This target sets a mixed problem in surface chemistry. It is a bacterial four-helix bundle protein, and the site in question has a greasy strip lying between two patches of opposite charge. A binder has to bury its own greasy side chains against the strip while meeting each charged patch with the right partner.

Target sequence: MRDEVDKDEGGGVRDESEKDPSFPVSIPAEGKPRQDLRNRLKVYALRVLKLYDALPKRGAVHIITHQLARSGTSPLAHYREACRAKSNADFISKIEGGLQELDESDGWLELLVDGKYVPAKKLESLRAETNELISIFVTMVVNTKKRGKR

The strip is made by the target's Ala60, Ile63, Ile64, Trp108 and Leu111. On one side lie the target's basic residues Lys57, Arg58 and Arg70; on the other, its acidic residues Glu101, Asp103, Glu104, Asp106 and Glu110. Every structure and every outcome described here comes from a prediction model; nothing has been measured in a laboratory.

Starting binder sequence: MSERERSIEEFVRVLREAAEINDEIEDGDDNGLTDEERRRLKRRLPKLLRLLERIQRRIRRQA

The two are predicted to dock like this:
């Protein structure tokens, strides 16, 4: 996505249009950065589901991991919708929905650790990935807003 | 007591209730629940889960 921000700027049809509520149909053919992030979000969802399957089905820990399973699998769907967005505003709306789910997931993971339900070391990698995905989604929103200001 | 501390206390109470209800649903035969009682608990649990989401979001905003 990093250089995707630049596609709005050129004279090309890749993702241009501020006056057209119907975002240009030139939303680029799905390029490698978008496919890479889609796959990364799928892997993330699968890691969340694996954690869910590994934890008890009783007590407070189960309630927290059930909530995490829902929130951690939703960003993939939000991103897929964003890739089919009809406008910059539509794209931002979809990405912000996914960002909310990632932020919620970060909160559930924090509770699993702070409540001593799961050792911090076991969740270190998943928490790091959650925060990286949050940063990526924030960057997408910021970059799309910059393009729309033209 | 701060507003955030009150929100955390509310979260813990709702979490405890949700966990108790889930455990009762999972224990079914052992605790003598009728089908009707089980259905009532299954309807209540999602409401508590949505409430937990709202409280957790509030706590994170208060951080």
């Amino acid at each position: 996505m990093r250089d995707e921000v630049d596609k709005d700027e050129g004279g090309g049809v890749r993702d241009e249009s501020e006056k057209d509520p119907s975002f240009p149909v030139s939303i680029p053919a799905e390029g490698k950065p978008r496919q890479d992030l889609r796959n990364r979000l799928k892997v993330y969802a699968l890691r969340v589901l694996k954690l869910y399957d590994a934890l008890p089905k009783r007590g407070a820990v189960h309630i927290i991991t059930h909530q995490l399973a829902r929130s951690g699998t939703s960003p993939l769907a939000h991103y897929r919708e964003a890739c089919r967005a009809k406008s910059n505003a539509d794209f931002i709306s979809k990405i912000e929905g996914g960002l909310q789910e990632l932020d919620e997931s970060d909160g559930w993971l924090e509770l699993l650790v702070d409540g001593k339900y799961v050792p911090a070391k076991k969740l270190e990698s998943l928490r790091a990935e959650t925060n990286e995905l949050i940063s990526i989604f924030v960057t997408m929103v910021v970059n799309t807003k910059k393009r729309g200001k033209r | 007591m701060s507003e955030r501390e009150r929100s955390i206390e509310e979260f813990v109470r709702v979490l405890r209730e949700a966990a108790e209800i889930n455990d009762e649903i999972e224990d079914g035969d052992d605790n003598g629940l009728t089908d009707e009682e089980r259905r009532r608990l299954k309807r209540r649990l999602p409401k508590l889960l949505r409430l937990l989401e709202r409280i957790q979001r509030r706590i994170r905003r208060q951080a």

This 63-residue minibinder is the first parent. Its helix 1 lays Phe11, Leu15 and Ala18 on the greasy strip and points Asp23 and Asp27 at the target's Arg58. Its helix 2 adds Leu49 against the target's Ile63 and Gln67, Gln56 against the target's Trp108, and Arg57 and Arg60 facing the acidic patch. Each candidate below changes the current parent, and replaces it only if it is predicted to be better.

The first candidate carries Arg60Thr, near the end of the binder's helix 2. It is predicted to bind worse, so the parent stays. In the parent, Arg60 forms salt bridges with the target's Asp103, Asp106 and Glu110 and rests on its Gly107. Thr60 keeps only a faint touch on Asp103. The likely reason is charge: threonine is short and neutral, and cannot pair with three acids.

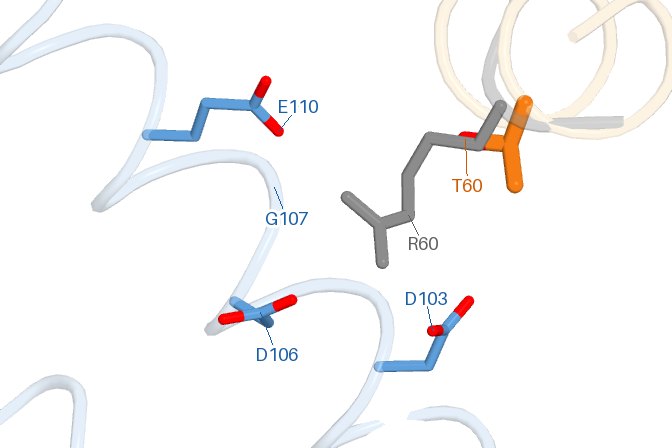
Arg60Thr in close-up, with the old side chain in gray, the new one in orange and the target's Asp103, Asp106, Gly107 and Glu110 in blue. Dashes in these pictures mark polar contacts in a single prediction; the text goes by what most predictions agree on, which may be fewer bonds.

The next candidate is Leu15Gly, in the middle of the binder's helix 1. This substitution is predicted to impair binding severely, and the parent is kept. Leu15 sits against the target's Ala60, Ile63 and Ile64. With glycine there, the model no longer settles on a reliable placement of the binder, so there are no new contacts to read. Losing a greasy side chain from the greasy strip is a plausible cause.

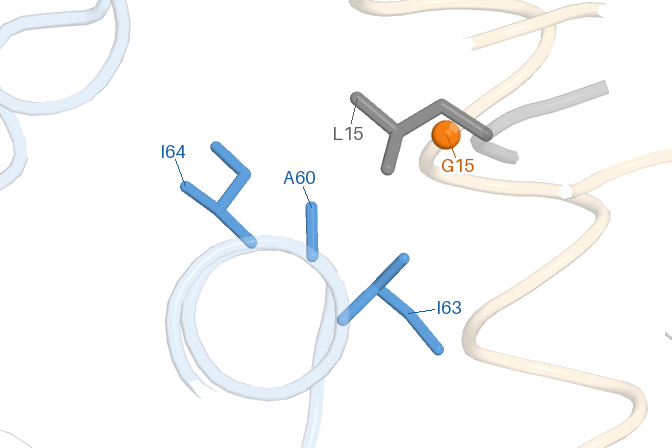
Leu15Gly in close-up, with the target's Ala60, Ile63 and Ile64.

Arg50Asp follows, on the binder's helix 2. The candidate is predicted to bind better than the parent and becomes the new parent. The contacts do not say why: neither Arg50 nor Asp50 holds a steady contact with the target in these models. The substitution does swap a positive charge for a negative one, but how that helps is left open.

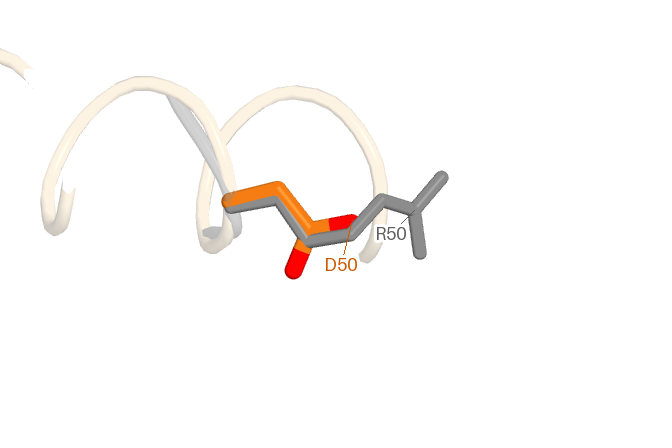
Arg50Asp in close-up, where no target residue is near enough to be drawn.

With Asp50 in place, position 60 is changed again, this time by Arg60Gly. The result is expected to be a weaker binder, and the parent stands. The arginine's salt bridges to the target's Asp103, Asp106 and Glu110 disappear, as does its contact with Gly107, and glycine puts nothing steady in their place. Threonine and glycine differ in size and polarity, but both lack the positive charge, which fits the idea that the charge is what matters here.

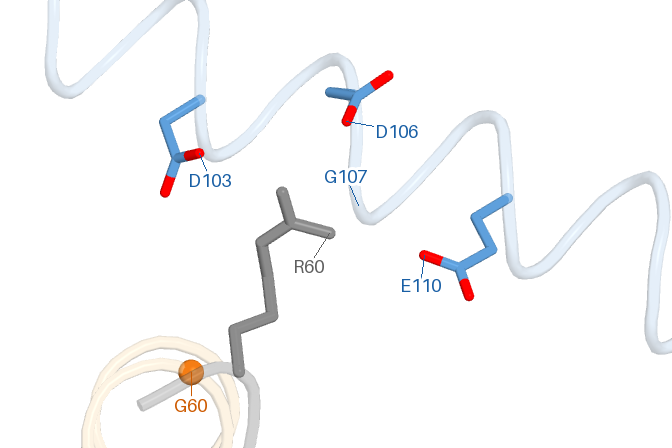
Arg60Gly in close-up, with the target's Asp103, Asp106, Gly107 and Glu110.

Gln56Glu changes a helix 2 residue that lies on the target's Trp108. The candidate is predicted to bind far worse and is set aside. Glu56 still rests on Trp108, but it now brings a negative charge close to the target's Glu104. Elsewhere, the binder's Arg60 loses its salt bridges to the target's Asp106 and Glu110 and its contact with Gly107. Repulsion between like charges is the simplest reading.

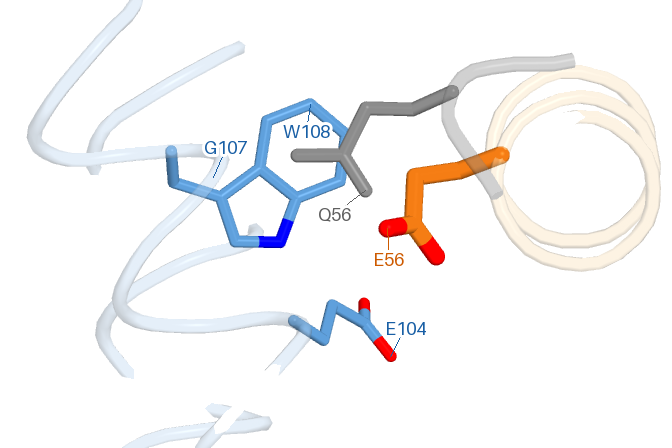
Gln56Glu in close-up, with the target's Glu104, Gly107 and Trp108.

Four substitutions then arrive together: Leu15Arg/Asn22Asp/Glu53Asn/Gln56Glu. Binding is predicted to suffer badly, and the parent is unchanged. In the parent, Leu15 covers the target's Ala60, Ile63 and Ile64; Asn22 touches Ile63 and hydrogen-bonds to the backbone of Lys57; Glu53 pairs with Arg70 but sits near the acidic Glu101 and Glu104; Gln56 lies on Trp108. The candidate has no trustworthy pose, so none of the new contacts can be described. Gln56Glu is already harmful by itself, and Leu15Arg puts a charge where a greasy residue was, but the share of each substitution cannot be separated.

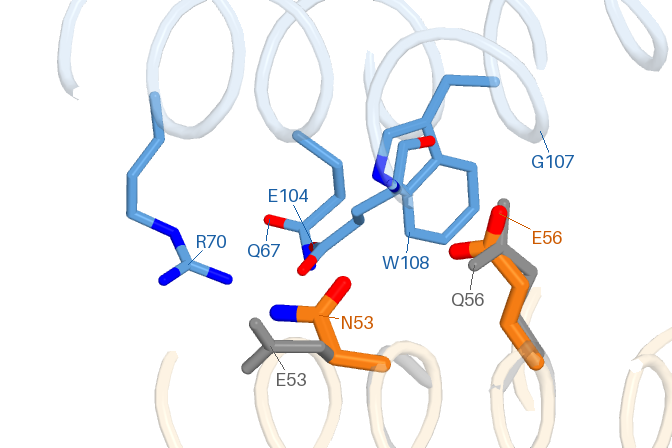
Glu53Asn and Gln56Glu laid onto the earlier design's pose, with the target's Gln67, Arg70, Glu104, Gly107 and Trp108.

Another group of four is Ala18Met/Ala19Arg/Asn22Gln/Arg57Ala. This candidate, too, is expected to be a much weaker binder, and it is not carried forward. The parent's Ala18 and Ala19 sit on the target's Ile63 and Gly59, Asn22 holds the contacts just described, and Arg57 pairs with Glu104 and rests on Gln100. Again the model gives no dependable pose. Larger side chains at 18 and 19 may crowd the interface, and Arg57Ala removes a charge that faces an acid, but nothing here isolates one cause.

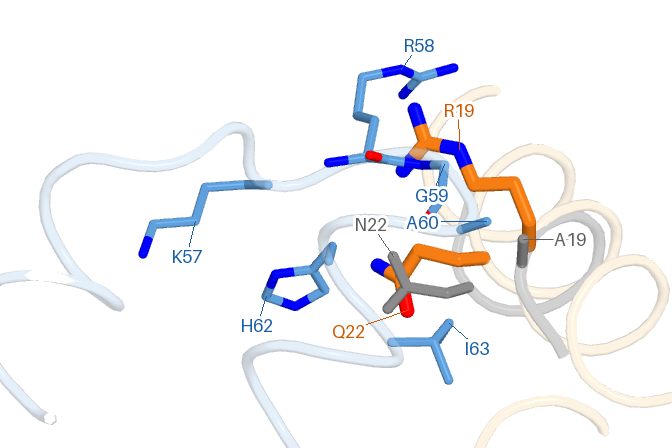
Ala19Arg and Asn22Gln laid onto the earlier design's pose, with the target's Lys57, Arg58, Gly59, Ala60, His62 and Ile63.

Glu53Trp returns to helix 2 with a single, bulky substitution. It is predicted to bind far worse than the parent, which remains. Glu53 had a salt bridge to the target's Arg70, with the acidic Glu101 and Glu104 close by. Trp53 lies on Glu104 and Trp108 instead. The binder's Arg4 gains salt bridges to the target's Glu110 and Asp114, and Phe11 reaches Ile64, yet Ala18 and Leu49 both lose Ile63, and Asn22 loses its hydrogen bond to the Lys57 backbone. The bulk of tryptophan probably disturbs the neighboring contacts, and the new ones do not make up for it.

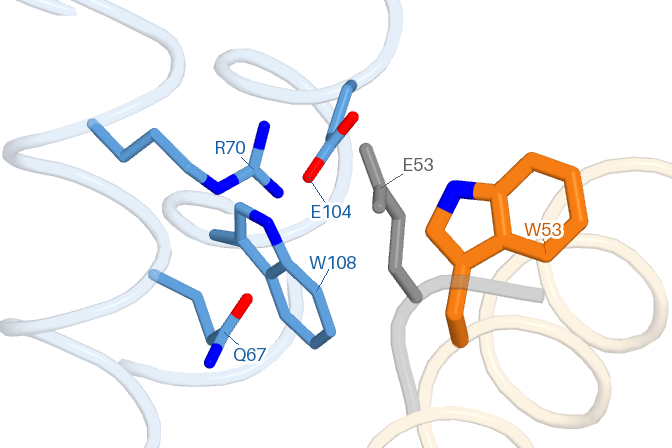
Glu53Trp in close-up, with the target's Gln67, Arg70, Glu104 and Trp108.

Leu52Tyr sits one residue earlier on the same helix. The substitution is predicted to impair binding greatly, so the parent holds. Leu52 makes only slight contact with the target's Ile63 and Trp108, and the tyrosine version has no reliable pose. The contacts alone do not explain so large a loss; perhaps the larger, more polar ring does not fit where leucine did.

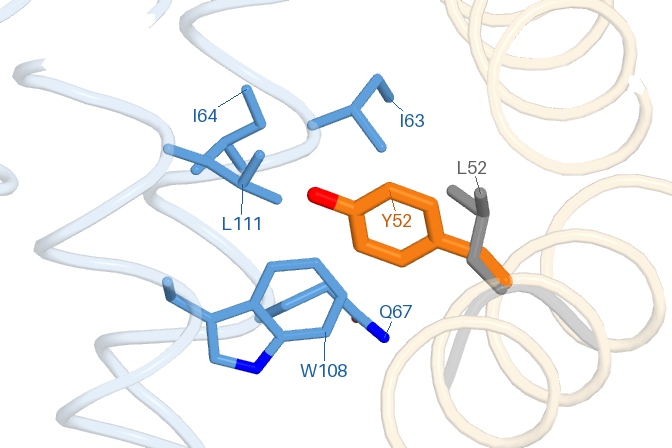
Leu52Tyr laid onto the earlier design's pose, with the target's Ile63, Ile64, Gln67, Trp108 and Leu111.

Position 53 changes once more, with Glu53Ser. This candidate is predicted to improve binding and becomes the parent. Ser53 gives up the salt bridge to the target's Arg70 but hydrogen-bonds to Gln67, Arg70 and Glu104. The binder's Arg57 loses its salt bridge to Glu104 in this model. A likely gain is that a small, neutral, polar side chain avoids the repulsion glutamate felt from the target's acids, without the bulk of tryptophan.

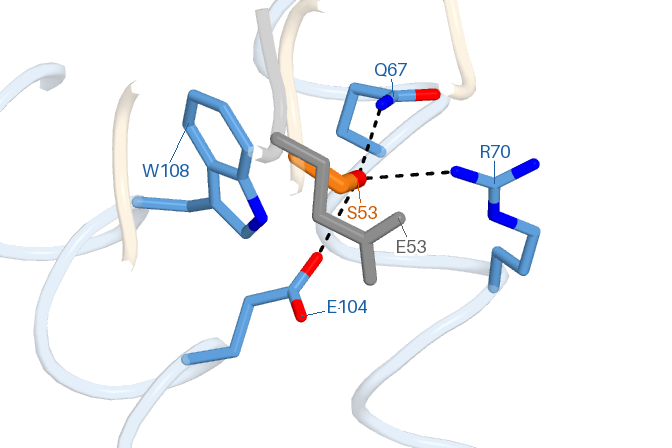
Glu53Ser in close-up, with the target's Gln67, Arg70, Glu104 and Trp108.

Val14Thr/Pro46Ser/Leu49Tyr/Gln56Met makes one change on helix 1 and three on helix 2. Together they are predicted to give a better binder, and this becomes the parent. Positions 14 and 46 have no steady contact with the target before or after. Tyr49 keeps leucine's contacts with the target's Ile63 and Gln67 and adds His66, while its backbone hydrogen bonds now reach both Gln67 and Arg70. Met56 still covers Gly107 and Trp108 and adds Leu111. The binder's Arg57 now pairs with Glu101 and Glu104, and Arg60 also rests on Asp103, though Ser53 loses its hydrogen bonds to Gln67 and Arg70. More greasy contact may help, but the credit belongs to the group.

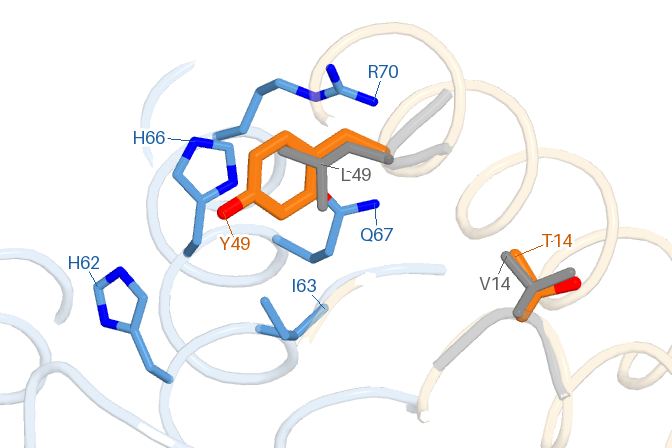
Leu49Tyr and Val14Thr in close-up, with the target's His62, Ile63, His66, Gln67 and Arg70.

Asp27Glu lengthens an acidic side chain on the binder's helix 1. Predicted binding is about the same, and the parent is kept. Both residues form a salt bridge with the target's Arg58; the glutamate also lies against it. Since the negative charge is preserved, a near-even result is reasonable.

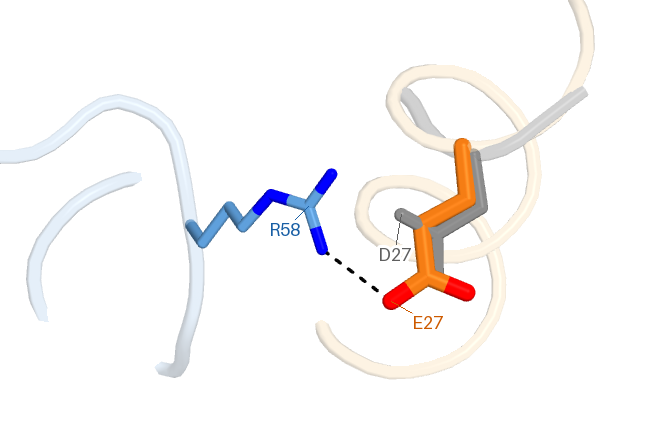
Asp27Glu in close-up, with the target's Arg58.

Ala18Tyr places a large ring on the face of helix 1 that meets the target. The candidate is predicted to bind far worse, and the parent stays. Ala18 is small and sits directly on the target's Ile63; with tyrosine, the model finds no convincing pose. The probable problem is size, as there may be no room for a ring.

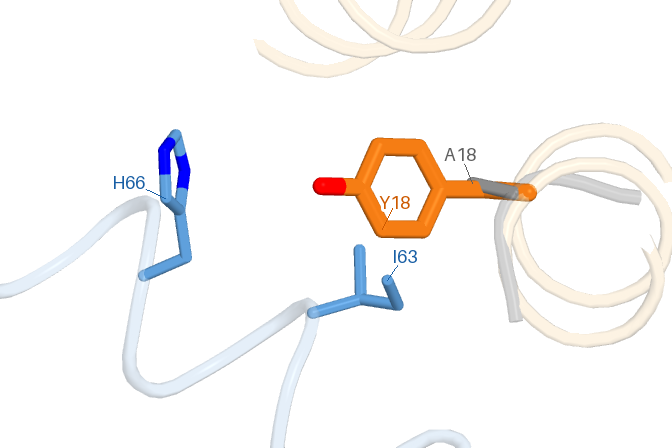
Ala18Tyr laid onto the earlier design's pose, with the target's Ile63 and His66.

Glu26Val is next, also on helix 1. It is expected to be neither stronger nor weaker to any clear degree, so the parent is unchanged. Glutamate and valine alike make only slight contact with the target's Lys57 and Arg58. Although a negative charge near two positive ones is lost, it seems to have been doing little.

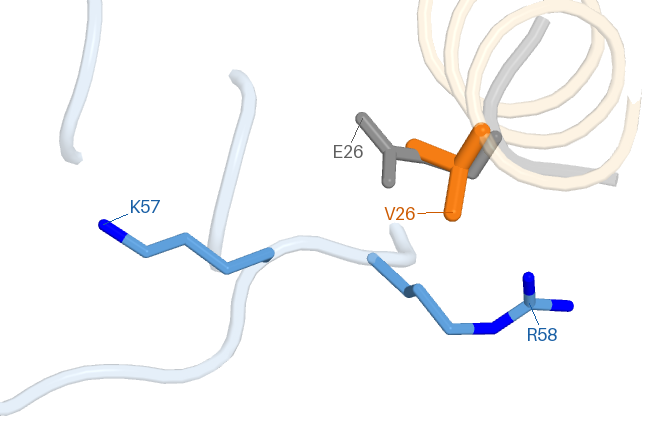
Glu26Val in close-up, with the target's Lys57 and Arg58.

The same position is then given an aromatic ring, Glu26Tyr. Predicted binding again hardly moves, and the parent remains. Tyr26 rests more fully on the target's Lys57 and Arg58 than glutamate did, yet the extra contact brings no clear gain. This spot seems to matter little to the prediction.

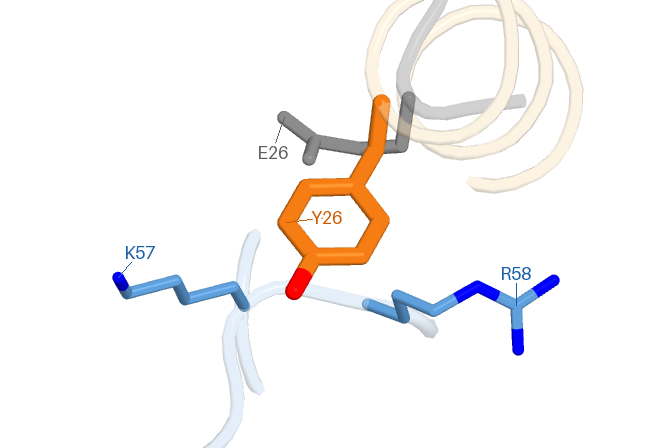
Glu26Tyr in close-up, with the target's Lys57 and Arg58.

Tyr49Leu puts leucine back at position 49 while leaving the other substitutions in place. The candidate is predicted to bind about as well as the parent, which is retained. Leu49 loses the target's His66 but keeps Ile63, Gln67 and the backbone hydrogen bonds to Gln67 and Arg70. Either side chain appears to cover the greasy contact well enough, so tyrosine is not shown to be what made the earlier group better.

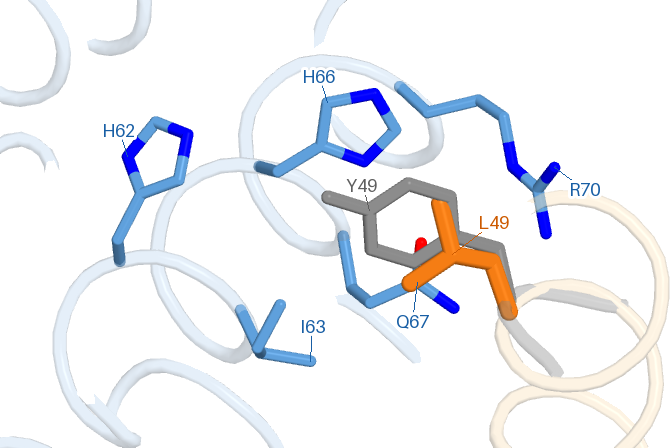
Tyr49Leu in close-up, with the target's His62, Ile63, His66, Gln67 and Arg70.

The best design overall is therefore the parent that carries Arg50Asp, Glu53Ser and Val14Thr/Pro46Ser/Leu49Tyr/Gln56Met. It is predicted to bind far better than the starting design.

Best binder sequence: MSERERSIEEFVRTLREAAEINDEIEDGDDNGLTDEERRRLKRRLSKLYDLLSRIMRRIRRQA

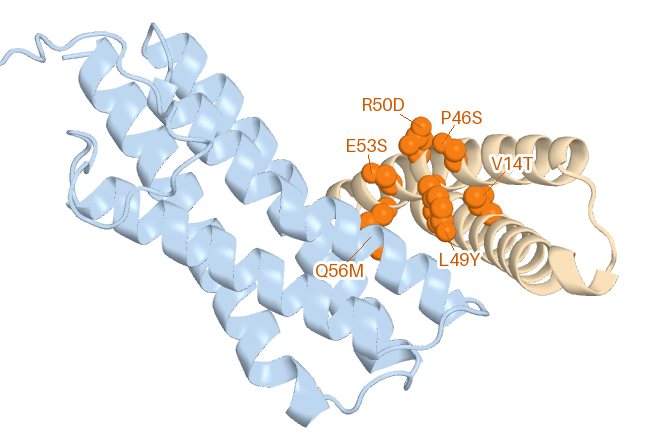
The whole complex, with the target in pale blue, the binder in pale orange and the side chains that differ from the start as orange spheres.

What does this target want from a binder? The predictions favor a greasy core on helix 1. Leucine at 15 covers the target's Ala60, Ile63 and Ile64, and removing it is very costly. Phe11 lies on Trp108 and Leu111 throughout, though it is never tested. Position 18 needs to stay small against Ile63; tyrosine there is predicted to be very harmful.

On helix 2, position 60 wants arginine, whose positive charge meets the target's Asp103, Asp106 and Glu110; both neutral replacements are predicted to be worse. Arg57 faces the same acidic patch, but its value is not isolated. Position 56 should carry no negative charge so close to Glu104. Methionine suits the Trp108 surface there, though it is seen only as part of a group. Position 53 favors small, neutral and polar serine over glutamate or bulky tryptophan. Position 52 is best left as leucine, and position 49 accepts leucine or tyrosine. Aspartate at 50 is favored over arginine; in the best design it forms a salt bridge with the target's Arg70, although that contact was absent when the substitution first appeared.

Toward the target's Arg58, an acid at 27 works at either length, while position 26 tolerates very different side chains. The main things to avoid are negative charge beside the target's acidic patch, bulk where the helices sit close to the target, and gaps over its greasy strip.